Scientist: The target is a DUF465 domain-containing protein, and the site is a mostly helical surface with a short loop. The binder is a nanobody.

Target sequence: MNDTPSEIDTGATRAEVERLRLEHHDLETAIDALLAIGVADQLQIQRLKKRKLLLRDRIAYLEDQLTPDIIA

Starting nanobody: QLQLVESGGGLVQAGGSMRLSCAASGSIIGGVMGWHRQAPGKQRELVAAIFLEVTGYDDSVKGRFTISRDNTKNTVYLQMNSLKVEDTAVYYCARKMYSRSGRLDYWGQGTQVTVSS

This is the structural model for those sequences.
Amino acid sequence: MNDTPSEIDTGATRAEVERLRLEHHDLETAIDALLAIGVADQLQIQRLKKRKLLLRDRIAYLEDQLTPDIIA
Amino acid sequence: QLQLVESGGGLVQAGGSMRLSCAASGSIIGGVMGWHRQAPGKQRELVAAIFLEVTGYDDSVKGRFTISRDNTKNTVYLQMNSLKVEDTAVYYCARKMYSRSGRLDYWGQGTQVTVSS
Repeated sequence: MNDTPSEIDTGATRAEVERLRLEHHDLETAIDALLAIGVADQLQIQRLKKRKLLLRDRIAYLEDQLTPDIIA
Repeated sequence: QLQLVESGGGLVQAGGSMRLSCAASGSIIGGVMGWHRQAPGKQRELVAAIFLEVTGYDDSVKGRFTISRDNTKNTVYLQMNSLKVEDTAVYYCARKMYSRSGRLDYWGQGTQVTVSS
């Protein structure tokens, strides 16, 4: 029995992935700029880095929903 | 087309203070905002940046300059205290962000800051 994610609104999911990719790139640009000149609060930069990782993981999860698994 | 307009530059004596403003024609939420400066004969350098509540400063201005922003006015500020002659430069406001069209860089026209001894 194959479990196809036919209930997912692929248009909405693709729009969400696009939004998250833009946010991820903006965050990457911000982290790079802040690291290049020096950050007053290392805890804050670590929070931004964690958020960047969470965005990457969420993008990967949503992209898997757009590419159904082939399972017997 | 986001427009950035710097203001507040001018002549100031060493040891003095000055506040620069950068008014944006649209929302500044979602991208990193920064102040760069370019002294005569030198490359433009990033001196301060802000993203959300996180700020960063070049070592040459740390403790003397403060970047802040007001999202309701779409304005970024640079408070410059204890100014030195070597702070003399054209100061540029910049917004960096990523869009569907690729990476976007927006620059203001610059405002001259001259620090006299």

Colleague: All the structures and binding effects here are computed, not measured. Numbering is sequential along each chain, with no antibody scheme, and each step is compared with the working design, the best so far.

Scientist: What do Phe51Ile and Tyr57Asn do in CDR2?

Colleague: They rank far lower. Phe51 rests against the target's Leu27, Ala30 and Leu48, while Tyr57 grazes its Ile37 and Gly38. The variant has no reliable placement, and neither substitution can be blamed alone.

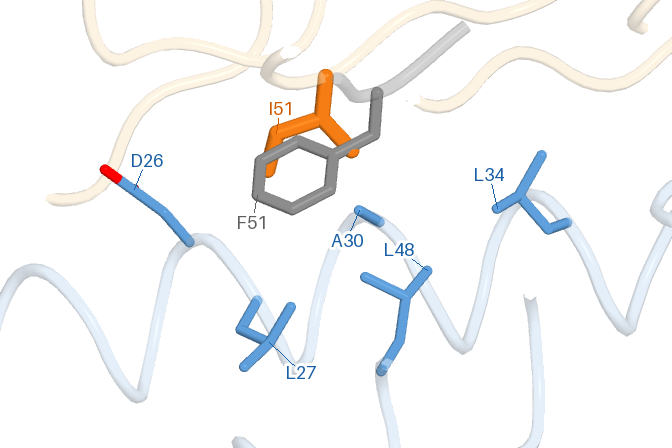
Phe51Ile, with the old side chain gray, the new one orange, and target residues including Leu27, Ala30 and Leu48 blue. Dashes in these pictures mark polar contacts in a single prediction; the discussion ignores those that don't recur across predictions.

Scientist: And Tyr98Arg, in CDR3?

Colleague: Predicted binding is reduced. Tyr98 lies against target His25 and hydrogen-bonds through its backbone to Asp26. With arginine the pose is uncertain, perhaps because a flexible chain replaces a flat ring.

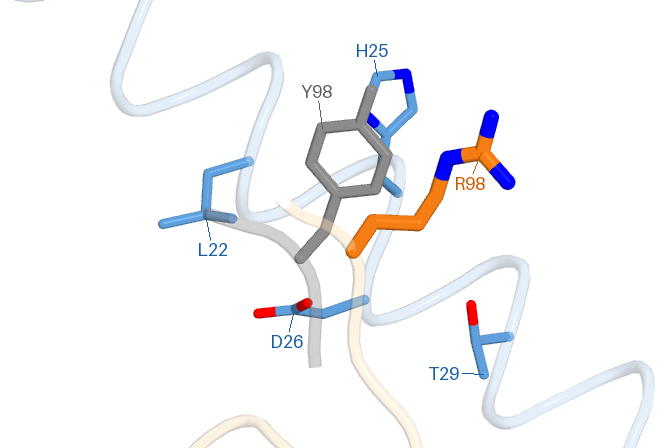
Tyr98Arg beside target His25, Asp26 and Thr29.

Scientist: What about Phe51Leu alone?

Colleague: It is computed to be strongly unfavorable, leaving no convincing pose. Leucine is still hydrophobic, so the target's Leu27, Ala30 and Leu48 patch seems to need the ring's size or shape.

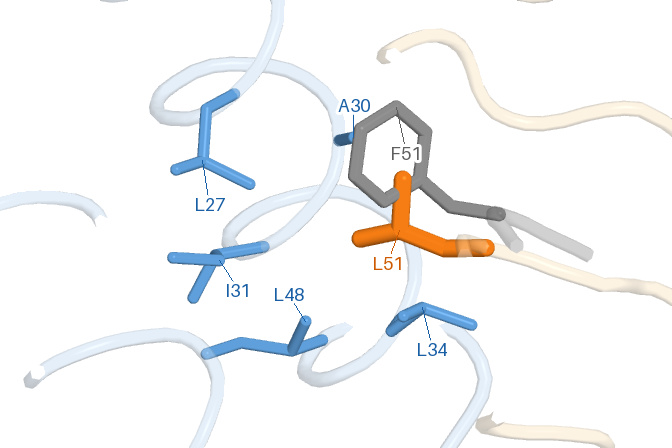
Phe51Leu with target Leu27, Ala30 and Leu48.

Scientist: How does Met97Phe fare in CDR3?

Colleague: It ranks lower. Met97 only brushes target Asp26, and the variant cannot be placed with confidence. So faint a contact does not explain the loss.

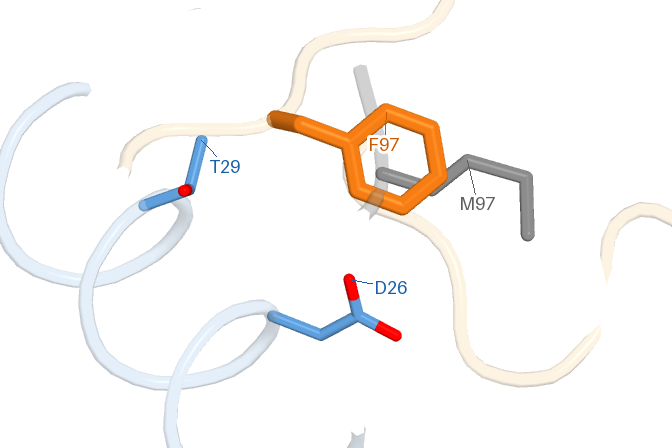
Met97Phe, laid onto the earlier pose, near target Asp26 and Thr29.

Scientist: And Tyr57Leu, in CDR2?

Colleague: It is predicted to boost binding and enters the working design. Where tyrosine skimmed the target's loop, Leu57 forms a backbone-to-backbone hydrogen bond with Gly38, and binder Thr55 gains another with target Ala40. Removing the broad ring may let the two backbones approach.

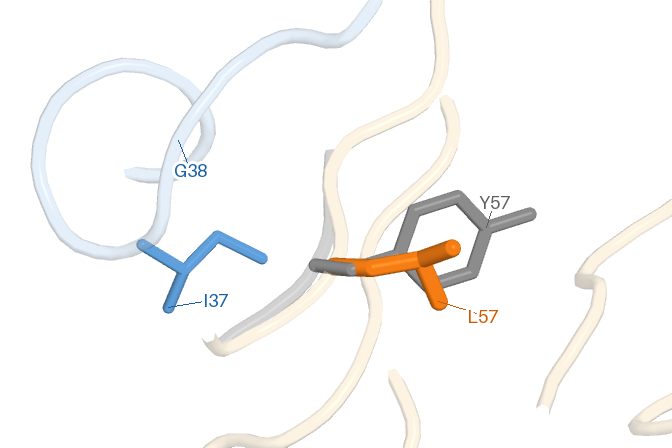
Tyr57Leu beside target Ile37 and Gly38.

Scientist: What does Tyr98Arg do with Leu57 present?

Colleague: It is expected to reduce affinity. Arginine gives up the contacts with target His25 and Asp26 and merely grazes Thr29. Binder Val32 gains contact with target Ala33, but both new backbone bonds disappear, suggesting that a CDR3 substitution can disturb how CDR2 sits.

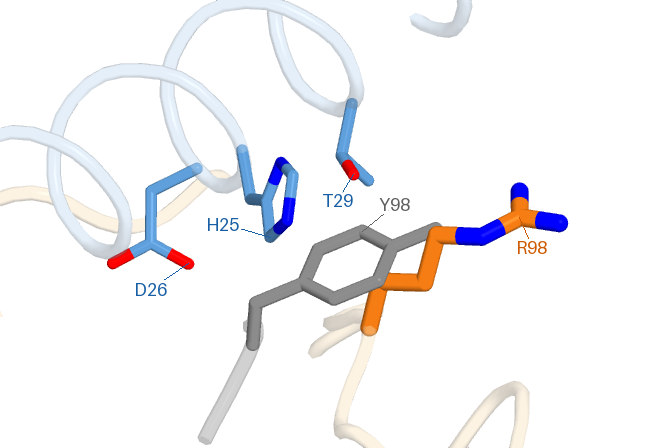
Tyr98Arg with target His25, Asp26 and Thr29.

Scientist: How about Val54Tyr with Gly56Val, both in CDR2?

Colleague: Predicted binding is greatly reduced. Val54 nestles against target Leu34, Gln44 and Leu48, while Gly56 lightly touches Leu34 and the stretch from Ile37 to Val39. No dependable pose remains, and either larger side chain could be crowding the interface.

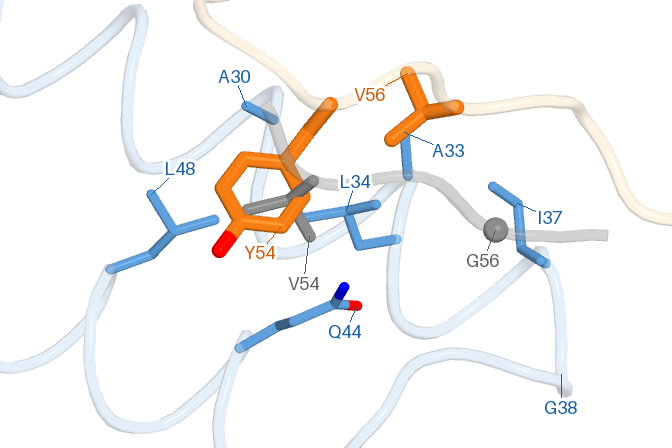
Val54Tyr and Gly56Val with target Leu34, Ile37, Gln44 and Leu48.

Scientist: Suppose Gly30Asn in CDR1 accompanies Phe51Ile.

Colleague: That ranks far lower, with the placement unresolved. Gly30 had only a glancing contact with target Asp26. Losing Phe51's packing is the likelier cause, though this step does not separate the two.

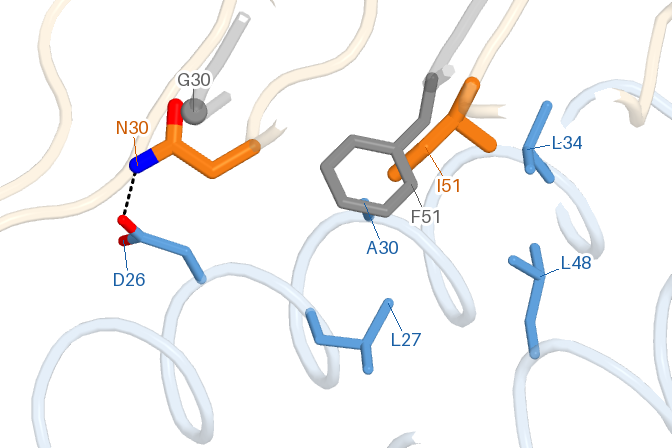
Phe51Ile and Gly30Asn with target Asp26, Leu27, Ala30 and Leu48.

Scientist: And Ala49Gly with Phe51Ile, within CDR2?

Colleague: The pair is computed to be very unfavorable, and the pose is again doubtful. Ala49 just reaches target Leu34 and Ile37. Both substitutions remove nonpolar surface facing a hydrophobic patch, which may leave it poorly covered.

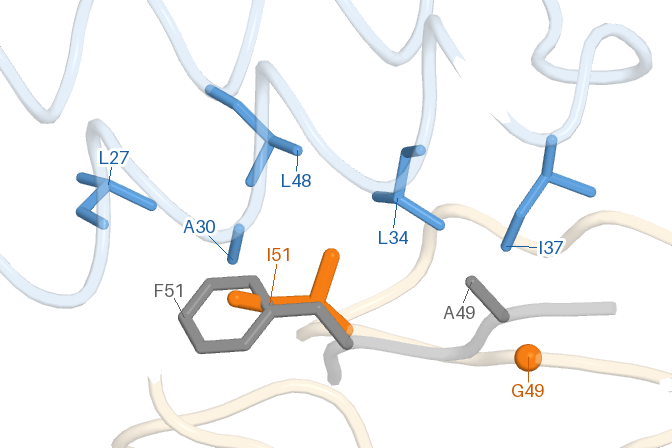
Phe51Ile and Ala49Gly with target Leu27, Leu34, Ile37 and Leu48.

Scientist: What of Glu53Leu with Val54Tyr, in the same loop?

Colleague: They are predicted to diminish binding sharply, with no trustworthy placement. Glu53 hardly meets target Gln44, whereas Val54 is well packed, so I suspect the bulky tyrosine.

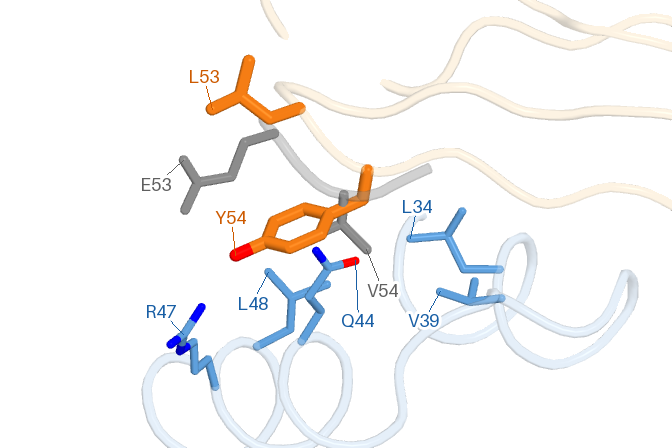
Val54Tyr and Glu53Leu near target Leu34, Gln44 and Leu48.

Scientist: What happens with Tyr98His?

Colleague: Predicted binding is improved, and His98 joins Leu57 in the working design. It keeps the packing with target His25 and the backbone bond to Asp26, adding packing and hydrogen bonds with Asp26 and Thr29. A compact ring with polar nitrogens appears to suit this polar stretch of helix.

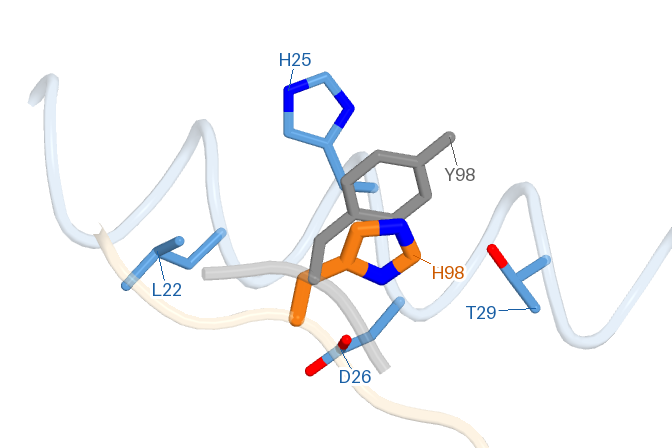
Tyr98His with target His25, Asp26 and Thr29.

Scientist: And Gly56Tyr with Leu57His?

Colleague: They rank far lower. Tyr56 leans on target Val39, but His57 loses the bond to Gly38 and the nanobody shifts. Binder Val32 picks up target Leu34, and His98 trades target His25 for Asp32 and Ala33. Meanwhile, framework Leu46 leaves target Ile37, and Val54 leaves target Leu34. The new contacts apparently cannot repay those losses.

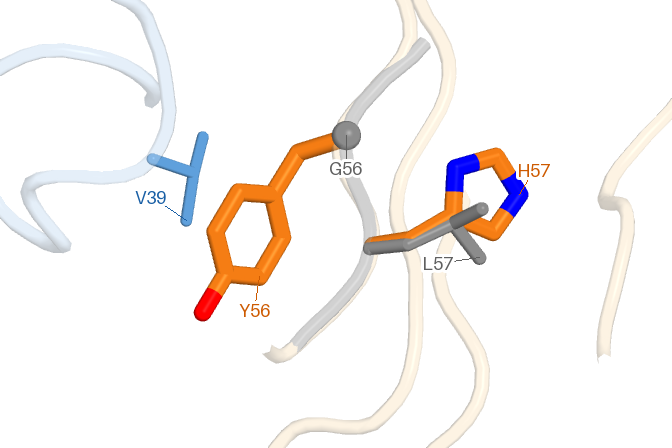
Gly56Tyr and Leu57His near target Val39, with the old binder laid onto the new pose.

Scientist: What about Met97Pro and Arg100Ser in CDR3?

Colleague: They are expected to reduce affinity greatly. Arg100's packing and salt bridge with target Glu18 vanish, and neither new residue holds a lasting contact. His98 also loses its backbone bond to target Asp26 and its packing with Thr29. The missing charge, proline's constraint on the backbone, or both could be responsible.

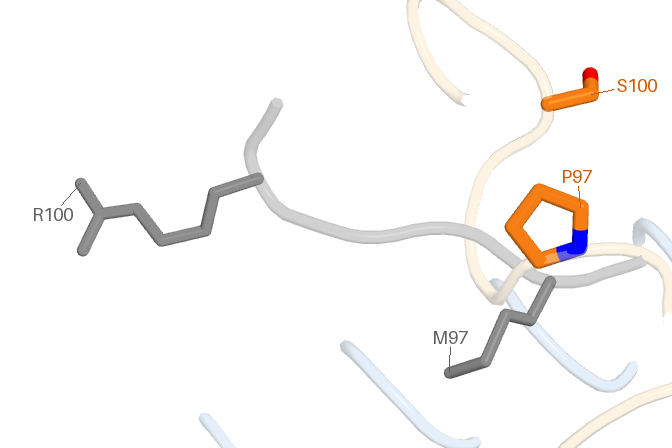
Arg100Ser and Met97Pro, with the old binder laid onto the new pose.

Scientist: And Glu53Leu by itself?

Colleague: Predicted binding is essentially unchanged, so Glu53 stays. Either residue only skims target Gln44. That points to Val54Tyr as the trouble in the earlier pair, although the working design has since changed.

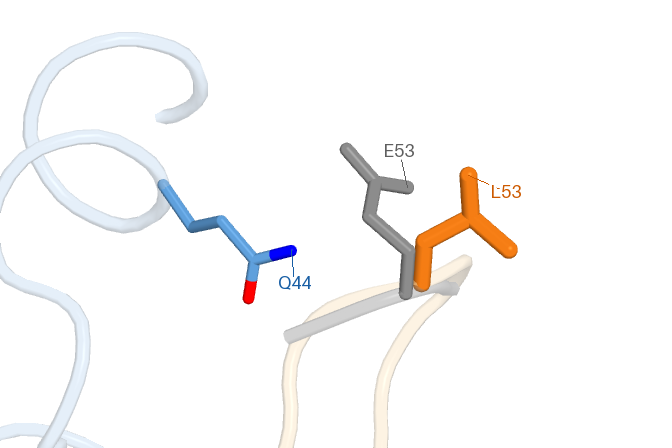
Glu53Leu beside target Gln44.

Scientist: How does Gly56Leu do?

Colleague: It is computed to be highly unfavorable, without a credible pose. Glycine lies where the target's helix runs into its loop, and there is probably little room for a side chain.

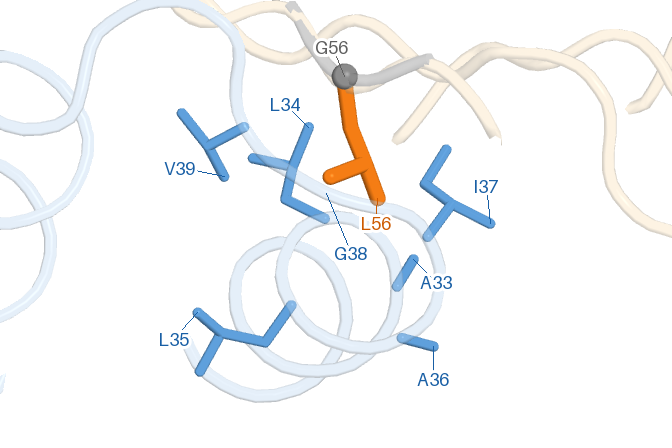
Gly56Leu, laid onto the earlier pose, with target Ala33 through Val39.

Scientist: What about Leu57Arg?

Colleague: It ranks about the same, and Leu57 is kept. Arginine preserves the bond to target Gly38. Because that bond uses backbone atoms, quite different side chains can plausibly support it, though the starting tyrosine does not.

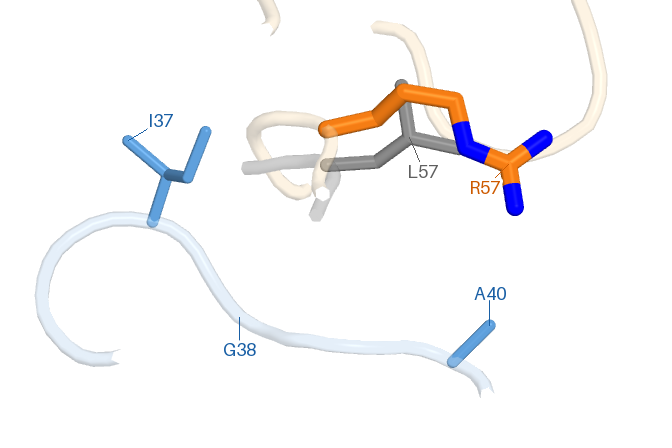
Leu57Arg with target Ile37, Gly38 and Ala40.

Scientist: And Val32Leu in CDR1 with Leu52Glu in CDR2?

Colleague: The pair is expected to enhance affinity, and both enter the working design. Leu32 sits against target Ala30 as valine did. Leu52 scarcely reached target Leu48, whereas Glu52 forms a salt bridge with target Arg51. His98 loses its packing with target Thr29. The charge pairing is an appealing explanation, but neither substitution appears alone.

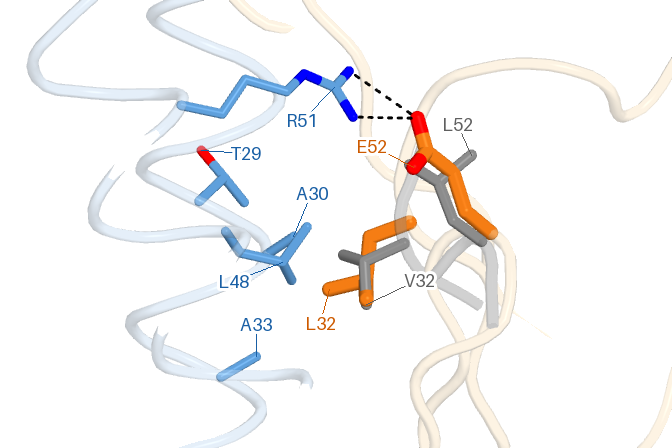
Val32Leu and Leu52Glu with target Ala30, Leu48 and Arg51.

Scientist: What do Phe51Tyr and Gly56Lys do together?

Colleague: They rank far lower, with no secure placement. Tyrosine would bring a hydroxyl to the nonpolar patch under Phe51, and lysine a long charged chain where glycine skirts the target's loop. Either could be at fault.

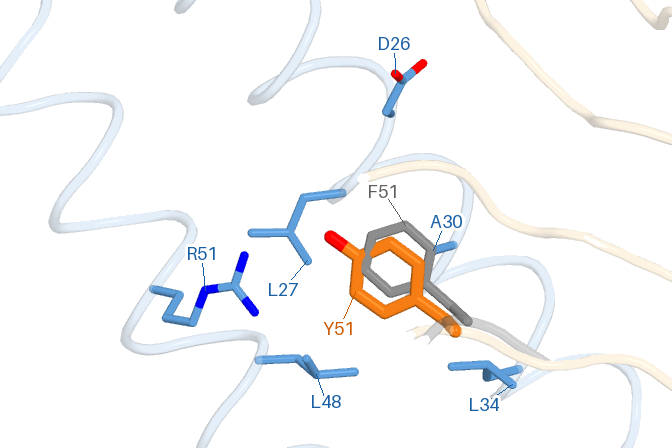
Phe51Tyr with target Leu27, Ala30 and Leu48.

Scientist: Which design is best overall?

Colleague: The one carrying Val32Leu, Leu52Glu, Tyr57Leu and Tyr98His. It ranks far higher than the start, and its interface is predicted with confidence.

Final nanobody: QLQLVESGGGLVQAGGSMRLSCAASGSIIGGLMGWHRQAPGKQRELVAAIFEEVTGLDDSVKGRFTISRDNTKNTVYLQMNSLKVEDTAVYYCARKMHSRSGRLDYWGQGTQVTVSS

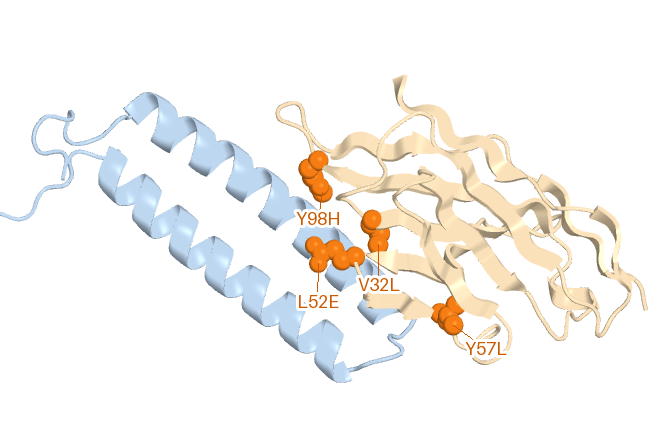
The final complex, with the target pale blue, the binder pale orange, and side chains that differ from the start as orange spheres.

Scientist: So what does this target want from a binder?

Colleague: The predictions favor a hydrophobic center: Phe51 on the target's Leu27, Ala30 and Leu48, a compact Val54 on its Leu34, Gln44 and Leu48, Leu32 on its Ala30, and Leu46 on its Ile37. Beside the target's loop, they favor glycine at binder position 56 and leucine or arginine at 57, allowing the backbone bond to Gly38.

Around that center they favor matched polar partners: His98 hydrogen-bonding to target Asp26, Arg100 pairing with target Glu18, and Glu52 with target Arg51, while Lys96 rests on target Thr29. They disfavor aliphatic replacements for Phe51, bulk at 56 and probably 54, phenylalanine at 97, arginine at 98, and proline at 97 combined with the loss of Arg100.